# Designing a minibinder for an ArsR-type domain

The target is an HTH arsR-type domain-containing protein from Paracoccaceae.

Target sequence: MNAPGPDLDLVFAALADPTRRAILTALLEGERNVGELAAPHAMSLAAISKHLQILARAGLIAQLREGRTTAISAMISLPSLPGSIP

Starting binder sequence: SYEERQKQAEEYVEEIKENPEEFDVDEEADVDFYLAIAVDVISEAANDDNKEIAYELFDEVVEVFEELAEDLDVEDLVEKYKKEFAEIIEQ

All structures and effects described here are computed, and none was measured in an experiment.

## Binder helix 2 and the loop before it

What does D26E/F33T do to the starting binder? Predicted binding is essentially unchanged. In the loop, binder E26 keeps the salt bridge that D26 makes with target R57. In helix 2, binder F33 lies against target L52, Q53, A56 and Q63, whereas the smaller T33 rests on Q53 and hydrogen-bonds to Q63. Binder I37 now reaches target L52, perhaps making up for the missing ring. The starting design remains the best design so far.

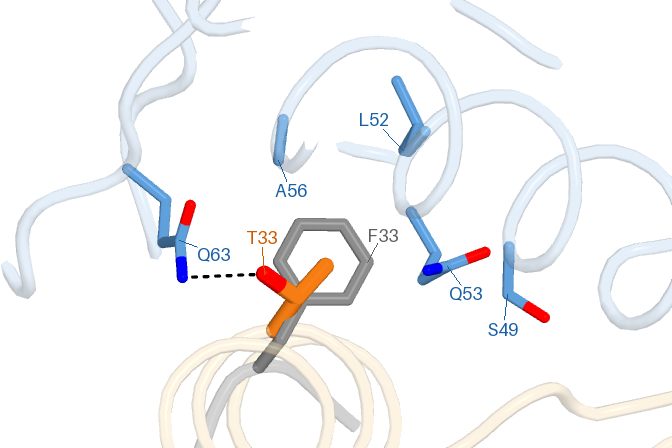
F33T near target L52, Q53, A56 and Q63, with the old side chain in gray, the new one in orange and target residues in blue. In every panel, a dashed line is a polar contact in that particular model; the description keeps to bonds found in a majority of the models.

How does F33S fare on its own? It leaves predicted affinity about the same. Serine gives up the ring's packing, but keeps the backbone hydrogen bond to target Q63 and adds one from its hydroxyl. A polar contact seems able to stand in for bulk here, although the substitution is not carried forward.

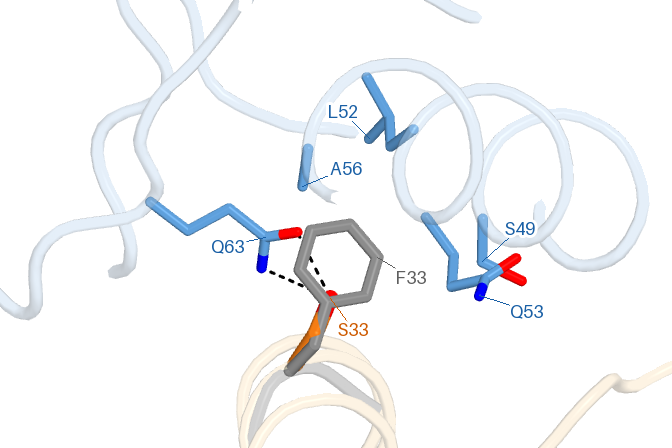
F33S with target L52, Q53, A56 and Q63.

What happens with D26S/F33M? Again, predicted binding hardly moves. Binder M33 packs only against target Q63. Binder S26 replaces the salt bridge to target R57 with a hydrogen bond, while neighboring E27 forms a salt bridge of its own. The acidic loop appears to have more than one way of meeting this arginine, and the starting design stays.

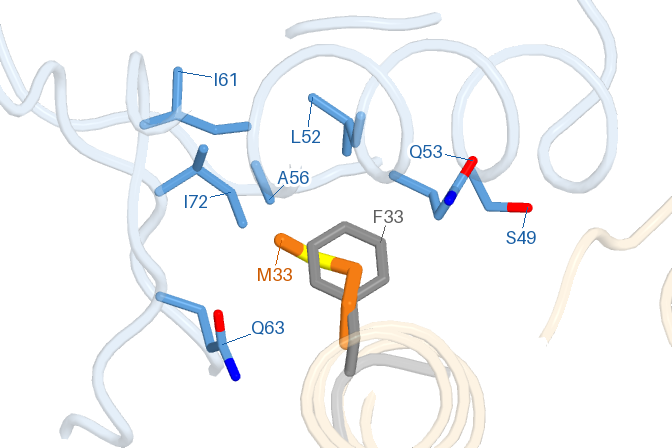
F33M with target L52, Q53, A56 and Q63.

What is the effect of D24T, in the same loop? By the model, the binder is about as likely to bind as before. Threonine loses the salt bridge to target R57 but retains the hydrogen bond to target Q53, which comes from the binder's backbone. Farther away, binder D40 loses its salt bridge to target R65. Binder D26 and D30 still pair with R57, which may explain the tolerance. D24 is retained.

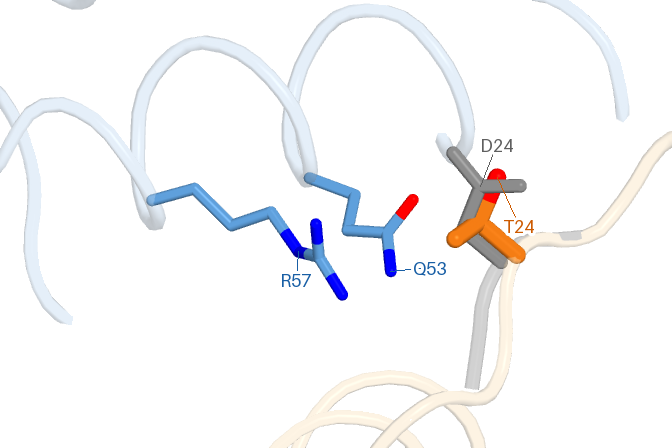
D24T beside target Q53 and R57.

How does the design respond to Y34W/A36N in helix 2? Predicted affinity is higher, and this becomes the best design so far. Binder Y34 packs against target S49 and Q53 and hydrogen-bonds to Q53; the broader W34 lacks that bond but extends the packing to K50. Binder A36 only grazes the target, whereas N36 hydrogen-bonds to R65 and T70, as suits an amide that can both donate and accept. Hydrogen bonds from binder E15 to target S44 and from the binder F33 backbone to target Q63 are lost. Either substitution, or both, could account for the gain.

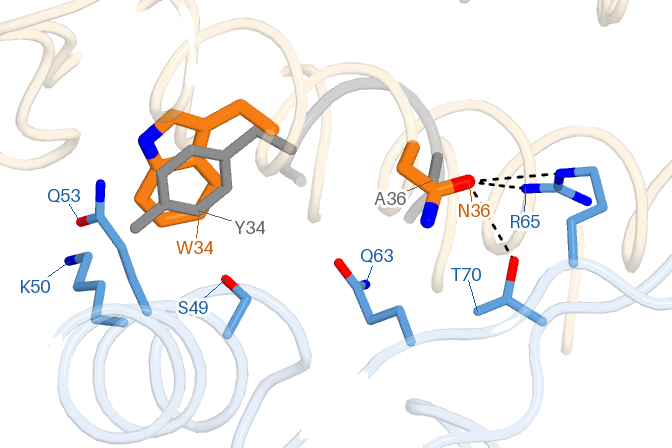
Y34W and A36N with target S49, K50, Q53, Q63, R65 and T70.

With that pair in place, what does W34Q do? Predicted binding is unchanged. Glutamine gives up the packing on target S49 and K50, stays against Q53, and hydrogen-bonds to both S49 and Q53. Binder E15 also regains its bond to target S44. This polar part of the target helix seems to accept either a broad ring or a hydrogen-bonding amide. The design keeps W34.

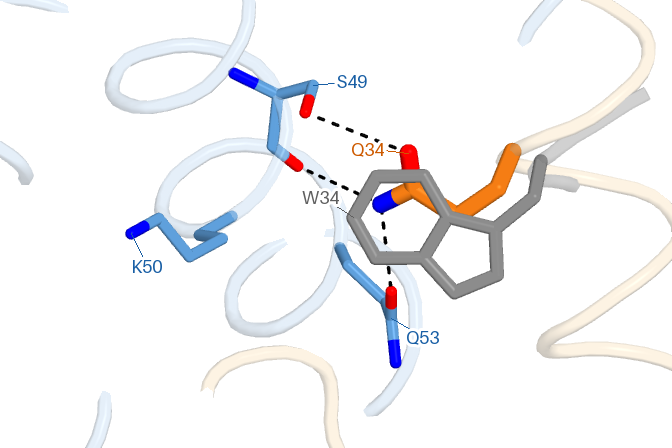
W34Q against target S49, K50 and Q53.

## The binder's face toward target L45 and A46

Does Q8N, in binder helix 1, make a difference? Predicted affinity stays level. Binder Q8 only brushes target L45 in the best design so far, and the shorter asparagine does the same. Such a marginal contact probably offers little to lose, and Q8 stays.

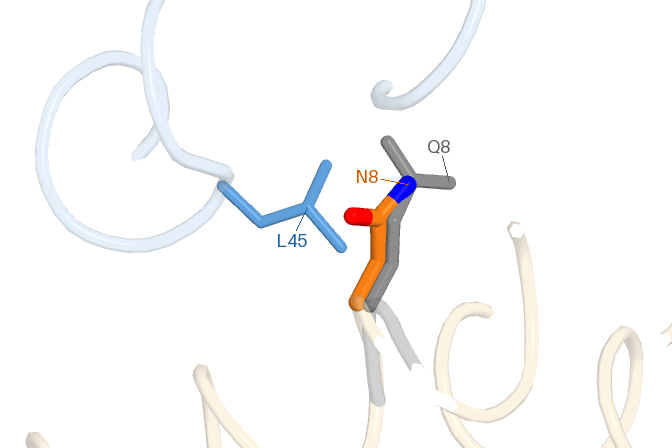
Q8N near target L45.

What follows from V41L/E44A, farther along helix 2? The pair is predicted to impair binding and is dropped. Binder L41 packs on target L45, just as V41 does. Binder E44 lightly touches target N33 and T69, while A44 makes no lasting contact. Leucine may fit less well, or the glutamate may matter more than its faint contacts suggest, but this trial cannot separate the two.

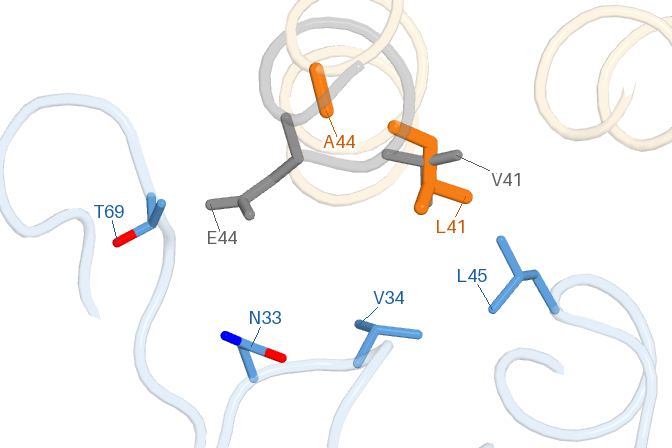
V41L and E44A with target N33, V34, L45 and T69.

How does Y12W in helix 1 compare? The model finds it neither more nor less likely to bind. Like tyrosine, binder W12 covers target L45 and A46, and it adds a hydrogen bond to target S49. Binder Q8 also settles against L45. The site has room for a larger ring, but the extra contacts bring no evident benefit, so the substitution is set aside.

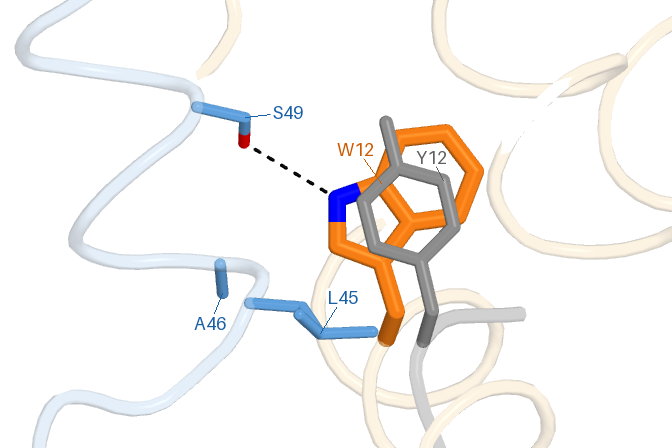
Y12W with target L45, A46 and S49.

And E15Q, a turn farther along the same helix? Predicted binding is about the same. Both side chains pack against target A46, though binder F23 loses its contact with target K50 in the variant. Glutamine preserves glutamate's shape without its charge, which suggests that the charge matters little here. E15 remains.

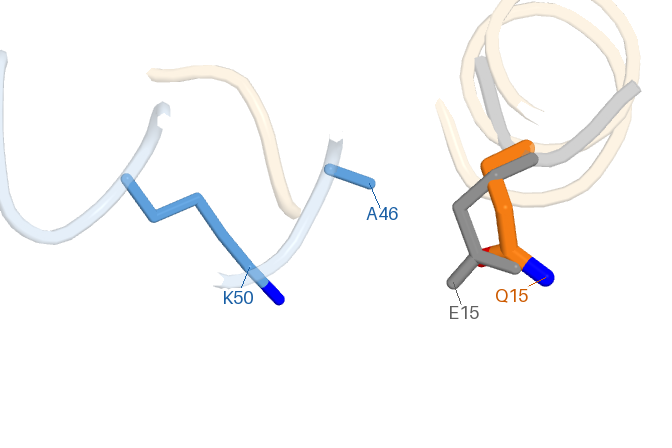
E15Q beside target A46 and K50.

## Around the target's basic side chains

What does the charge reversal E84R do in binder helix 4? Predicted affinity is essentially unaltered. Binder E84 is only loosely in touch with target R65 in the best design so far. R84 packs against that arginine, bringing like charges close together. The added packing may offset the repulsion, or this peripheral position may simply count for little. The substitution is not kept.

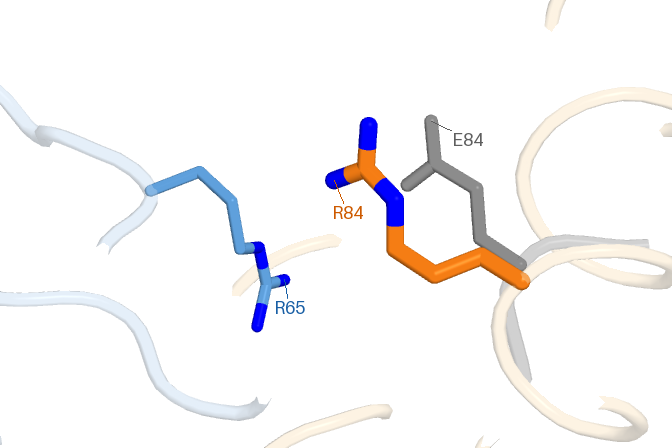
E84R next to target R65.

What comes of F23E, in the binder's loop after helix 1? Predicted binding is greatly reduced, and the substitution is discarded. Binder F23 packs against target K50, and one might expect a glutamate to pair with that lysine. Yet the model cannot place the variant on the target with confidence, so its contacts are unknown. The ring may be needed to cover the lysine's hydrocarbon stem or to hold the binder's loop in shape.

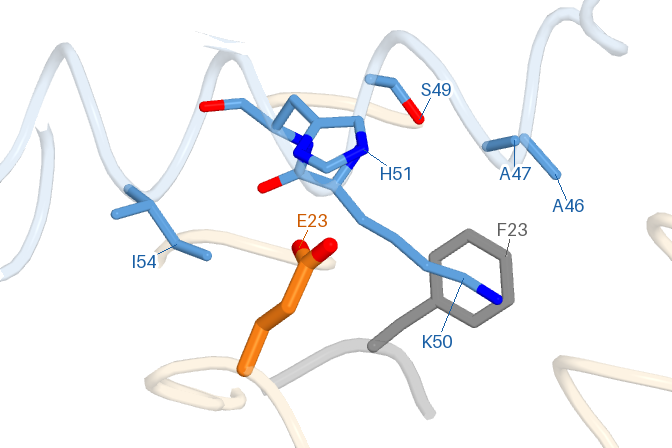
F23E laid onto the earlier design's pose, near target A46, A47, K50 and I54.

How does the binder fare with D30N/A46M? It is less likely to bind, by the model, and neither substitution is carried forward. At the start of helix 2, binder N30 keeps the hydrogen bond to target Q53 but loses the salt bridge to R57. The binder D24 backbone also lets go of Q53. In the loop after helix 2, binder M46 merely skims target R68, as the alanine does. The lost charge is a plausible cause, but D24T gives up a bridge to the same arginine without a predicted cost, and methionine's part cannot be excluded.

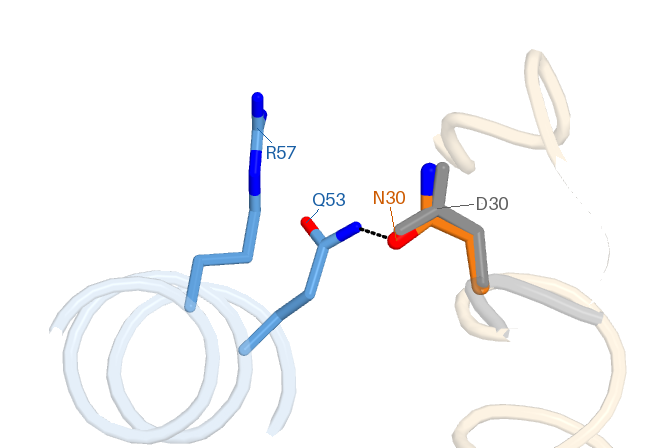
D30N with target Q53 and R57.

## Target L45 and the hairpin from Q63 to I72

What does Y12F do in binder helix 1? It is predicted to improve binding and joins the best design so far. Phenylalanine packs against target L45 and A46 just as tyrosine does, and binder W34 gains a hydrogen bond to target Q53. Since Y12W is neutral, one reading is that this nonpolar patch prefers a ring with no polar group to bury. The contacts alone do not establish that explanation.

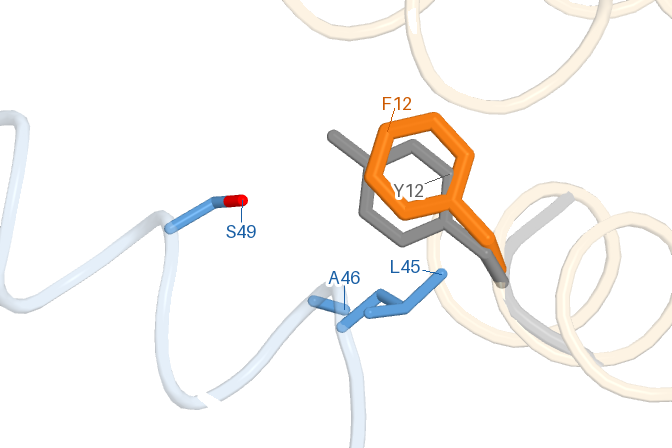
Y12F with target L45, A46 and S49.

What is the result of D40G, within helix 2? Predicted affinity is much higher, making this the best design so far. By this stage binder D40 only packs against target T70, without the salt bridge and hydrogen bonds it has in the starting design. G40 instead hydrogen-bonds to T70 through its backbone.

The neighbors adjust as well. Binder N36 switches from a side-chain to a backbone bond with target T70, the binder F33 backbone regains its bond to target Q63, and binder I37 packs on Q63. Binder E84 loses contact with target R65. Glycine usually destabilizes a helix, but here removing the side chain probably lets the helix sit closer to the target's strands and avoids burying an unpaired charge.

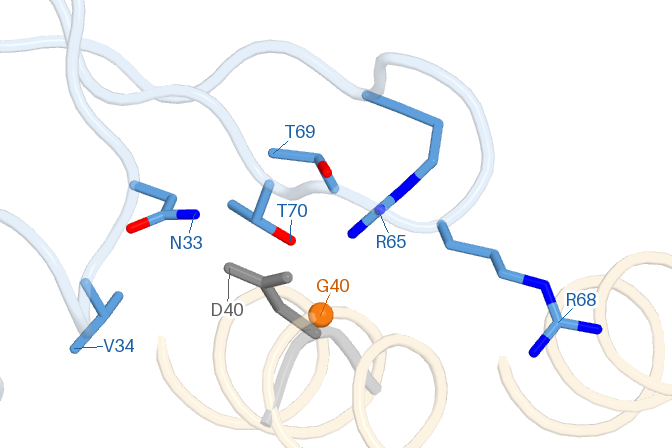
D40G with target V34, R65, R68, T69 and T70.

What about E44L, a turn farther on? Predicted binding is reduced, so E44 stays. In the best design so far, this binder glutamate packs against target R68 and T69 and hydrogen-bonds to T69. Leucine cannot make that bond and only grazes N33, R68 and T69. The backbone bonds from binder F33 to target Q63 and from binder G40 to target T70 also disappear, although binder N36 gains a hydrogen bond to Q63. This surface seems to prefer a polar partner, in keeping with the result for V41L/E44A.

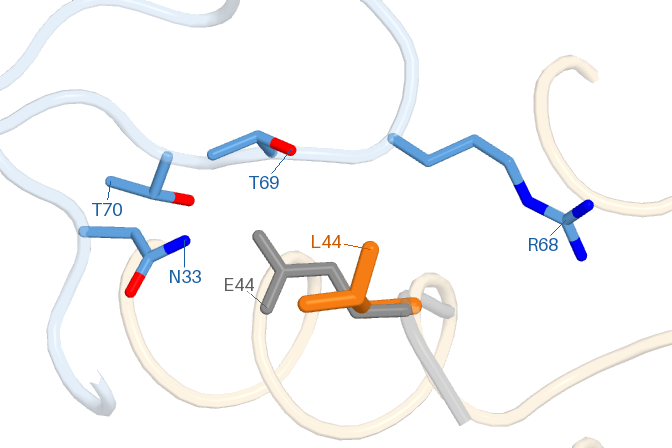
E44L near target N33, R68, T69 and T70.

How does I88L in binder helix 4 turn out? Predicted binding is much as before, and I88 is kept. Isoleucine packs on target R68, while leucine also reaches G67 and forms a backbone hydrogen bond to R68. Meanwhile, binder I37 loses its packing on target Q63 and binder G40 its bond to target T70. Gains and losses may cancel, and that G40 bond alone seems unlikely to explain glycine's advantage.

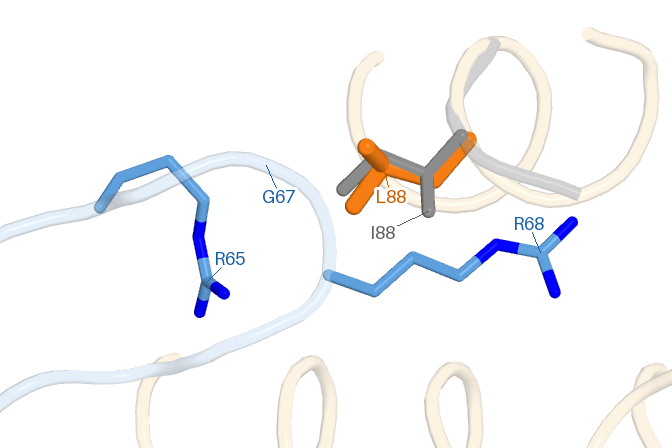
I88L with target R65, G67 and R68.

## What this target wants from a binder

The best design overall carries Y12F/Y34W/A36N/D40G, and its predicted affinity is much higher than that of the starting binder.

Final binder sequence: SYEERQKQAEEFVEEIKENPEEFDVDEEADVDFWLNIAVGVISEAANDDNKEIAYELFDEVVEVFEELAEDLDVEDLVEKYKKEFAEIIEQ

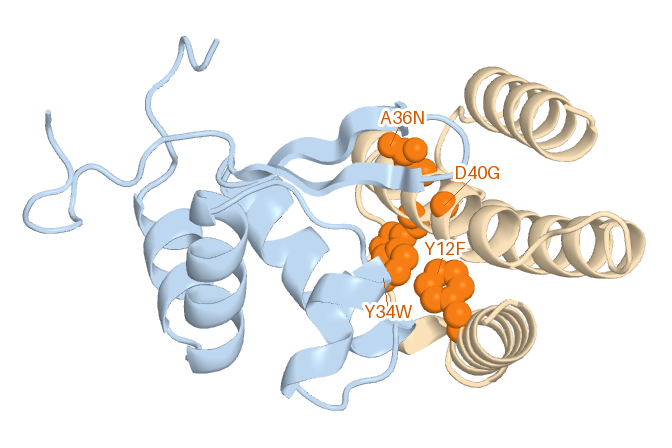
The whole final complex, with the target in pale blue, the binder in pale orange and the side chains that differ from the start as orange spheres.

Along the target helix from L45 to R57, the predictions favor nonpolar cover at one end and acidic partners at the other. Phenylalanine is the best ring tried at binder position 12, over target L45 and A46, with binder V41 also against L45. Binder F23 covers target A46 and K50. Binder position 34 can be tryptophan or glutamine. Binder D24, D26 and D30 meet target R57, and the charge at 24 or 26 appears dispensable.

Against the target's hairpin, the predictions favor a close, polar fit. Glycine at binder position 40 gives the largest predicted gain, and glutamate at 44 supplies a hydrogen bond to target T69. Binder N36 bonds to target R65 and T70, though its benefit is seen only together with Y34W. Binder positions 8, 15, 33, 84 and 88 tolerate the alternatives tried.

Above all, the predictions argue against replacing binder F23 with an acid. They also disfavor aspartate at 40, leucine at 44, and the pairs V41L/E44A and D30N/A46M.